# A nanobody against a YdhG-like protein

Our starting design was a nanobody that sat with its CDR2 and CDR3 loops across a largely hydrophobic patch of strands and loops. Its target was a YdhG-like domain-containing protein from Devosiaceae. Every structure and outcome you will meet here was computed, and none was measured.

The target, possibly one domain of the full protein: MVADLLQIVRSFPQPVADLAQNLALTLLSVRPDLDAKARLGWGSVNYRHPTAGFVCAIFPMEDHVSLVFEHGRLLSSPLLEGDGKQVRFIRFEPGTPIPEDEIAILLAEAIALKA

The starting nanobody: DVQLVESGGGLVQAGGSLRVSCAASGRTDDILTVGWFRQAPGKEREFVAAIMLLFGNTYYADSVKGRFTISRDSAKNTVYLQMNSLKPEDTAVYYCAADTRFSDTPSDEEEEYDYWGQGTQVTVSS

Predicted complex (target, then binder):
């Protein structure tokens, strides 16, 4: 996981690379029951719960990092952005603290939605 | 359901260019990823390129990287594959495919994709 994540973030500016790595570790710290898997083809880190299945994915971008939820329309966080039919995402900027408590609530909601 | 129709195939000289199209209809709002695969006679179907529609992220097989470009026109629900510097080895039936969910399966695997077009023939003469 760590080596594959480094390969994904290698092509991004260092502030984005650091943020993506910090976010990836934060998700596992908040929900240690998630399984993180790097997807080199997409440049994403996907998170799966043992019983709920796919929960969310991290996508590093040129100047920010997005955390994507497949059924985000059904989630209730004010952090969620997007206007698609089901998918929503949270935009994280370098230099802005990761809001761990809000993410923890959102992950619990996303897992419960799929259970 | 989603329906996919490829078009734009044909005969082209080596070194030439061709653009194939994948037009989607039906429940197109459900599509998250469009991929291109190809199958040469007597060979297994292989991954060519994919685009995730939410952020526009693209991924290419090593054999086409730098020569092929996948793109989209969301107003027309159409994905394009621009093929430049074509080689005889690029001769194949080209299929587009659509995936409607995030999956643990890598996007370059056929099992990721739920919907498939009928294919369009591309022939590159030497």
């Amino acid at each position: 996981m760590v080596a594959d994540l480094l390969q994904i973030v290698r092509s991004f500016p260092q502030p984005v690379a650091d943020l993506a790595q910090n976010l990836a570790l934060t998700l596992l710290s908040v929900r240690p029951d998630l399984d993180a898997k790097a997807r080199l083809g997409w440049g994403s880190v996907n998170y799966r719960h043992p019983t709920a299945g796919f929960v969310c994915a991290i996508f590093p971008m040129e100047d920010h990092v997005s955390l994507v939820f497949e059924h985000g329309r059904l989630l209730s966080s004010p952090l969620l952005e997007g206007d698609g039919k089901q998918v929503r995402f949270i935009r994280f900027e370098p230099g802005t603290p990761i809001p761990e408590d809000e993410i923890a609530i959102l992950l619990a909601e996303a897992i419960a939605l799929k259970a | 359901d989603v329906q996919l129709v490829e078009s734009g195939g044909g005969l082209v000289q080596a070194g030439g260019s061709l653009r194939v199209s994948c037009a989607a209809s039906g429940r197109t709002d459900d599509i998250l990823t469009v991929g291109w695969f190809r199958q040469a006679p007597g060979k297994e179907r292989e991954f060519v390129a994919a685009i995730m529609l939410l952020f526009g992220n693209t991924y290419y097989a090593d054999s086409v990287k730098g020569r092929f470009t996948i793109s989209r026109d969301s107003a027309k629900n159409t994905v394009y594959l621009q093929m430049n510097s074509l080689k005889p080895e690029d001769t194949a039936v080209y299929y587009c495919a659509a995936d409607t969910r995030f999956s643990d399966t890598p996007s370059d695997e056929e099992e990721e994709y739920d919907y498939w077009g009928q294919g369009t023939q591309v022939t590159v003469s030497s």

Numbering runs sequentially along each chain, with no antibody scheme applied. The binder's Thr33, Ala50, Met52, Asn57 and Ser107 gathered around the target's Trp42. The binder's Phe55 and Phe102 both lay against the target's Phe59 and Val68, and its Asp104 formed a salt bridge with the target's Arg48. Each variant was built on, and compared with, the best design up to that point, which I'll call the current lead.

## CDR3 and the target's Arg39

Let's begin with T105E/E109G, both in CDR3. The binder's Thr105 only grazed the target's Arg39, and Glu109 had no lasting contact. The modelled interaction got stronger, and this variant became the current lead.

Glu105 now lay along Arg39 and formed a salt bridge with it. Gly109 stayed clear of the target, and the binder's Ser107 lost its hydrogen bond to Trp42. A longer, negatively charged side chain beside an arginine is the likely explanation, although the two mutations were never separated.

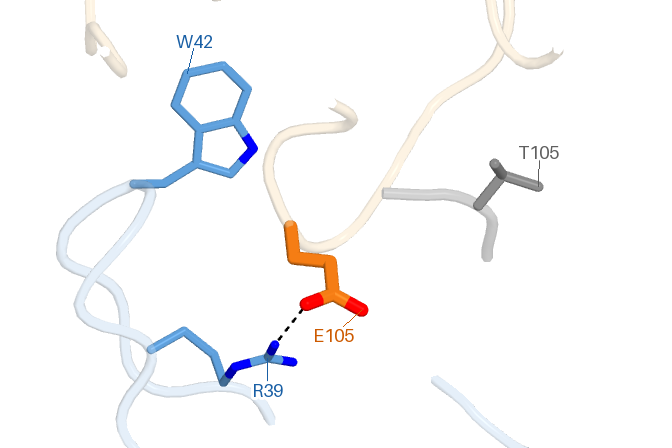
T105E near the target's Arg39 and Trp42, with the old binder laid onto the new pose; in the close-ups, old side chains are gray, new ones orange and target residues blue. Throughout, dashed lines are the polar contacts of just the one model drawn; the text counts only contacts that most of the models share.

## CDR2 and the hydrophobic strands

Next came L54W/F55L/Y59F/F102Y. In the current lead, Leu54 touched the target's Phe89, and Phe55 covered its Phe59, Met61, Ser66, Val68 and Phe89. The binder's Tyr59 rested on Gly41, and Phe102 on the target's Phe54, Val68, Glu70 and Val87.

This set was predicted to impair binding severely, and we kept the lead. No reliable pose emerged, so there were no new contacts to read. The bulky tryptophan or the added hydroxyl at 102 may have fitted poorly, but we could not single out either.

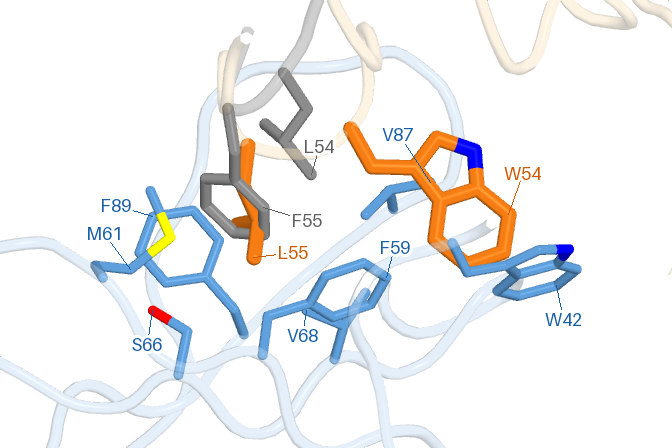
F55L and L54W, with target residues including Phe59, Val68, Val87 and Phe89.

The variant I51F/F55I changed that same Phe55, along with Ile51, which just brushed the target's Trp42. The pair was expected to hurt badly and was dropped. Again the complex could not be placed with confidence. Position 51 usually points into a nanobody's own core, so phenylalanine there may have distorted CDR2, or the branched isoleucine may have sat awkwardly at 55.

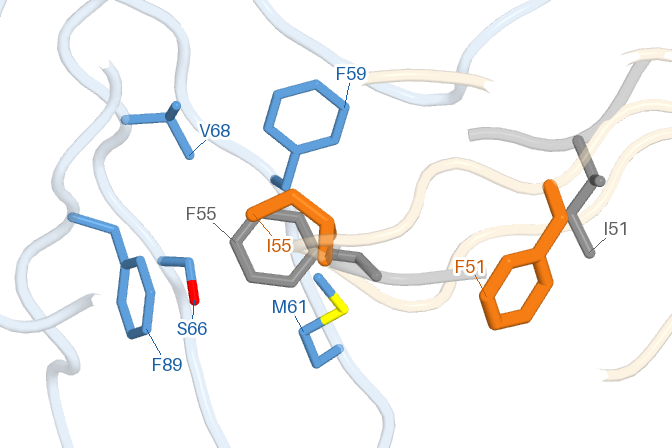
F55I and I51F, with the target's Phe59, Met61, Ser66, Val68 and Phe89.

Now consider F55L/T58A/D99L. Phe55 still covered its hydrophobic patch, Thr58 skimmed the target's Gly41 and Trp42, and Asp99 had no stable partner. Together these were predicted to improve binding, giving us a new lead.

Leu55 held on to the target's Phe59, Ser66 and Val68, while Ala58 made no contact. Leu99 reached Trp42, as the binder's Met52 and Asn57 left it. Asn57 moved onto Met61, and hydrogen bonds appeared from the binder's Tyr59 to the Trp42 backbone and from the Phe102 backbone to Glu70. Replacing a charge with a hydrophobic side chain near the tryptophan plausibly helped. Notice, too, that F55L had been part of a losing set, so that loss probably owed more to its companions.

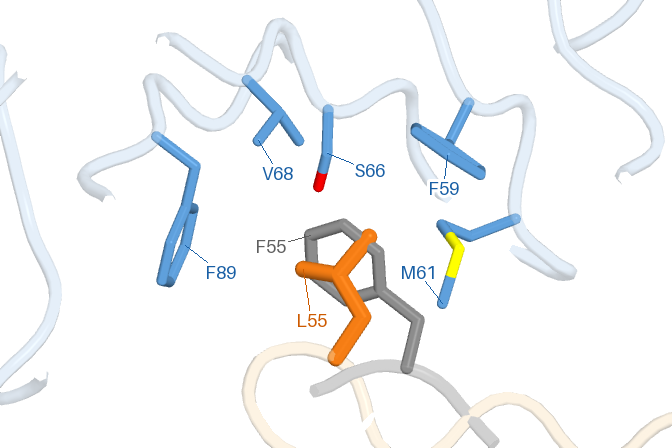
F55L beside the target's Phe59, Met61, Ser66, Val68 and Phe89.

From there we went to L32F/L55Y/Y59F. Leu32 leaned on the target's Val87, Leu55 lay on the strands, and Tyr59 both touched Trp42 and hydrogen-bonded to its backbone. The modelled interaction got weaker, so the lead stood.

Phe32 kept Val87, and Tyr55 added Met61 and a hydrogen bond to Ser66. But the binder's new Phe59, lacking a hydroxyl, lost its bond and touched only Gly41. Around Trp42, Leu99 let go while Met52 and Asn57 returned. The missing hydroxyl or the extra bulk at 32 and 55 could have been the cost; a new hydrogen bond was evidently no guarantee of a gain.

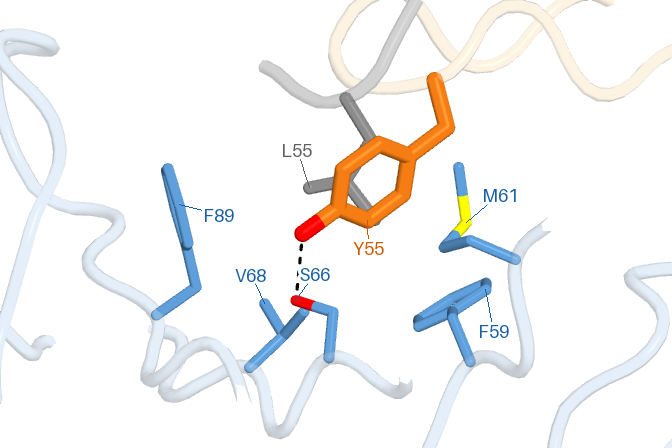
L55Y with the target's Phe59, Met61, Ser66, Val68 and Phe89.

## CDR1 and its neighbours across the patch

The variant L32I/L55P/N57E/F102M spanned all three loops. Leu32 touched the target's Val87, Leu55 its Phe59, Ser66 and Val68, and Asn57 its Met61. Phe102 lay against the target's Phe54, Phe59, Val68 and Glu70, with a backbone hydrogen bond to Glu70.

The prediction was that this would be very harmful, and we set it aside. Without a trustworthy pose, I can only suggest that losing a central aromatic ring, constraining CDR2 with proline and placing a charge beside methionine was too much together.

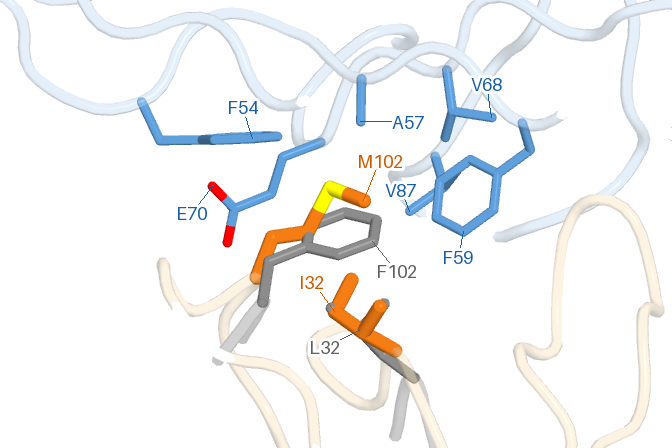
F102M and L32I, with the target's Phe54, Ala57, Phe59, Val68, Glu70 and Val87.

In T33N/N57G, the residues replaced were Thr33, which touched the target's Trp42, and Asn57, which touched Met61. Predicted binding fell sharply, leaving the lead unchanged. No dependable pose was found here either. Glycine removes a side chain and loosens the backbone, which might have unsettled CDR2, though T33N could have contributed.

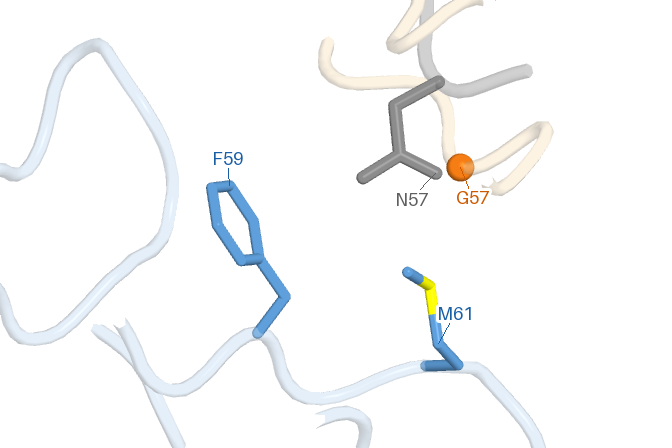
N57G near the target's Phe59 and Met61.

Then came a single mutation, L32N, at the leucine resting on the target's Val87. It was predicted to be helpful, and it entered the lead.

Asn32 hardly reached Val87, and the binder's Asp29 came away from Lys85. Meanwhile CDR2 resettled: Met52 regained Trp42, Leu54 shifted from Val87 to Val68, and Asn57 traded Met61 for a hydrogen bond to the Trp42 backbone. Perhaps a smaller, polar residue at this edge let the neighbouring loop seat better. Similar shifts had accompanied the weaker L32F/L55Y/Y59F, however, so they cannot be the whole explanation.

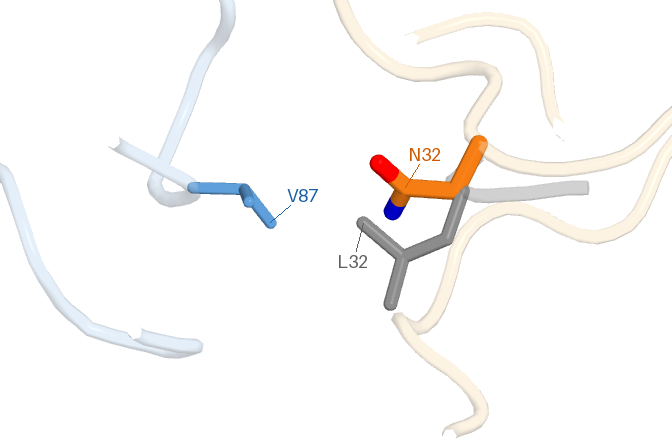
L32N beside the target's Val87.

## CDR3 along Asn46 and Phe54

Take I51V/F102M/S103F/D104L. Ile51 lightly touched the target's Trp42, and Phe102 lay on its Phe54, Val68, Glu70 and Val87. The Ser103 backbone hydrogen-bonded to Trp42. Asp104 touched the target's Phe54 and bonded to Asn46 through both backbone and side chain. This combination was expected to hurt a great deal and went no further.

Val51 behaved much as before, but Met102 kept only Val68 and Val87, and Phe103 merely grazed Arg39 and Glu70. Leu104 left Asn46 and Phe54, its backbone bonding to Trp42 instead. The binder's Leu54 also lost Val68. It looked as though CDR3 had slipped out of position, despite becoming more hydrophobic.

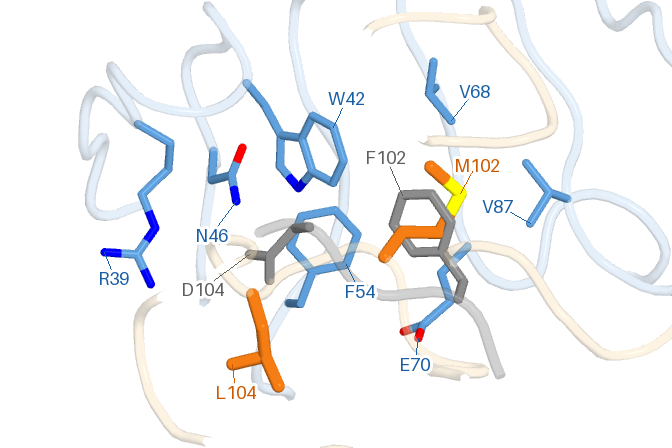
D104L and F102M, with target residues including Trp42, Asn46, Phe54, Val68 and Val87.

The next variant was D30S/T100L/D104Q/D108T. Asp30 formed a salt bridge with the target's Lys85, Asp104 held Asn46 and Phe54, and neither Thr100 nor Asp108 had a regular contact. Here the modelled interaction strengthened, and we carried all four mutations forward.

Ser30 gave up the salt bridge, Gln104 kept only the target's Phe54, and Leu100 and Thr108 stayed off the target. The contacts do not explain this gain. Shedding negative charge may have helped, particularly at 104, in the neighbourhood of the target's Glu70.

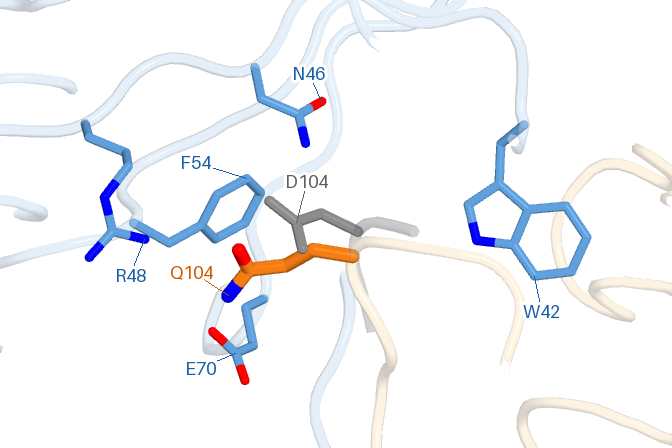
D104Q with the target's Trp42, Asn46, Arg48, Phe54 and Glu70.

## Around Trp42 and the adjoining strands

With Y59H alone, we changed the binder tyrosine lying on the target's Gly41 and Trp42. The swap was predicted to be harmless but no improvement, so we kept tyrosine. His59 exchanged those contacts for a hydrogen bond to the Gly41 backbone, apparently an even trade between two polar rings.

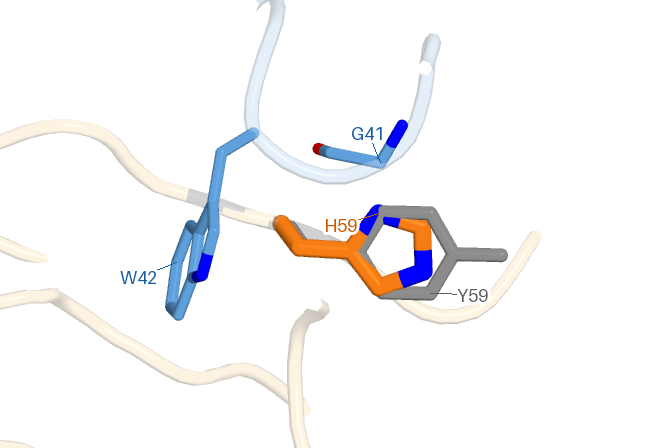
Y59H beside the target's Gly41 and Trp42.

L55P also came on its own, at a leucine then touching the target's Phe59, Met61 and Ser66. Proline was predicted to impair binding and was not retained.

Pro55 still met Phe59 and Met61 and exchanged Ser66 for Val68. Elsewhere, the binder's Leu54 lost Val68, Thr33 lost Trp42, and Arg27 came close to the like-charged Lys85. Proline's rigid backbone probably disturbed how the surrounding loops sat.

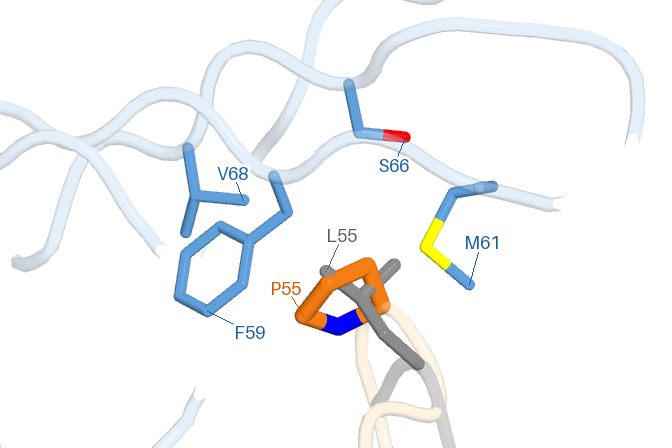
L55P with the target's Phe59, Met61, Ser66 and Val68.

T33D/E110Q replaced Thr33, against the target's Trp42, and Glu110, which had no persistent contact. The modelled interaction stayed about the same, and so did our lead. Asp33 still touched Trp42 and Gln110 remained free, although the Ser103 backbone lost its bond to Trp42. A similarly sized side chain seemed to serve at 33, even with a charge.

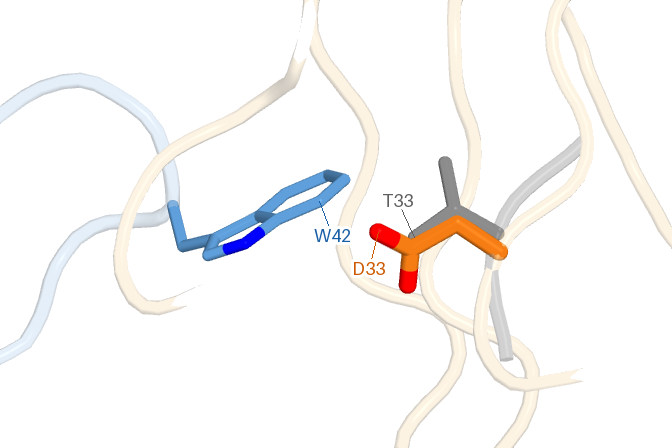
T33D, from T33D/E110Q, beside the target's Trp42.

T33D/D114N paired that same mutation with one at Asp114, another residue away from the target. It was expected neither to help nor to hurt, and was not adopted. Asp33 again kept Trp42, Asn114 made no contact, and the same Ser103 bond disappeared. This tolerance at 33 made N57G the likelier problem in T33N/N57G, though it did not prove it.

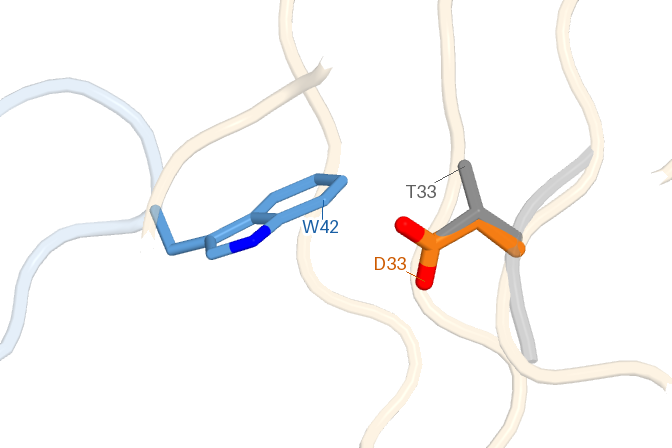
T33D, from T33D/D114N, beside the target's Trp42.

## CDR3 beside Glu70

Now look at V34I/S103A/Q104Y/S107A. Val34 and Ser107 had no sustained contact, the Ser103 backbone bonded to the target's Trp42, and Gln104 touched its Phe54. These mutations were predicted to improve binding and became part of the lead.

Tyr104 spread across the target's Phe54, Cys56, Ala57 and Glu70. It hydrogen-bonded to the Glu70 backbone, while its own backbone bonded to Asn46. Ala103 preserved the Trp42 bond, and Ile34 and Ala107 made no contact. Phe102 shifted from the target's Phe54 to Phe59, and Glu105 gained a bond to Asn46. On the other side of the ledger, Thr33 left Trp42 and Arg27 approached Lys85. Tyrosine, offering a broad ring and a polar tip, was the likeliest contributor, though it was never tested alone.

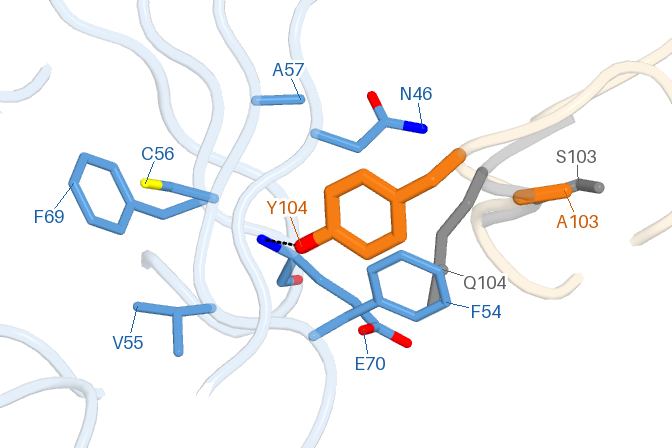
Q104Y and S103A, with target residues including Asn46, Phe54, Cys56, Ala57 and Glu70.

## What this target wants

That variant was the best overall, with a confidently modelled interface and predicted binding far stronger than at the start.

Its sequence: DVQLVESGGGLVQAGGSLRVSCAASGRTDSINTIGWFRQAPGKEREFVAAIMLLLGNAYYADSVKGRFTISRDSAKNTVYLQMNSLKPEDTAVYYCAALLRFAYEPATGEEEYDYWGQGTQVTVSS

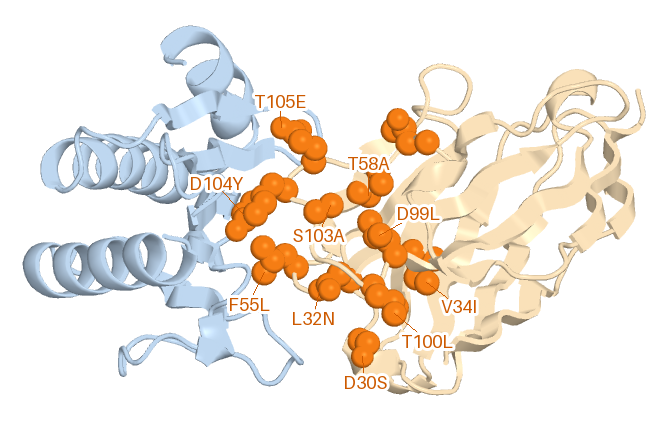
The whole final complex, with the target pale blue, the binder pale orange and side chains that differ from the start as orange spheres.

So what did the predictions favor? They favored hydrophobic cover for the target's strands: the binder's Met52, Leu54 and Leu55 over Phe59, Met61, Val68 and Phe89, with Phe102 alongside on Phe59, Val68 and Val87. Around the target's Gly41 and Trp42, they favored close contact from Met52 and Pro106, hydrogen bonds from Asn57 and the backbone at 103, and a polar ring, tyrosine or histidine, at 59. In CDR3 the best design had a small residue at 103, tyrosine at 104 against the target's Phe54 and Glu70, and glutamate at 105 opposite Arg39. At the CDR1 edge, asparagine was preferred to leucine at 32, and the salt bridge to Lys85 appeared dispensable.

The clearest thing the predictions discouraged was proline at 55. Every variant that replaced Ile51, Leu54, Asn57 or Phe102, or put phenylalanine at 59, was also predicted to bind more weakly. Those mutations always came in company, so treat them as cautions.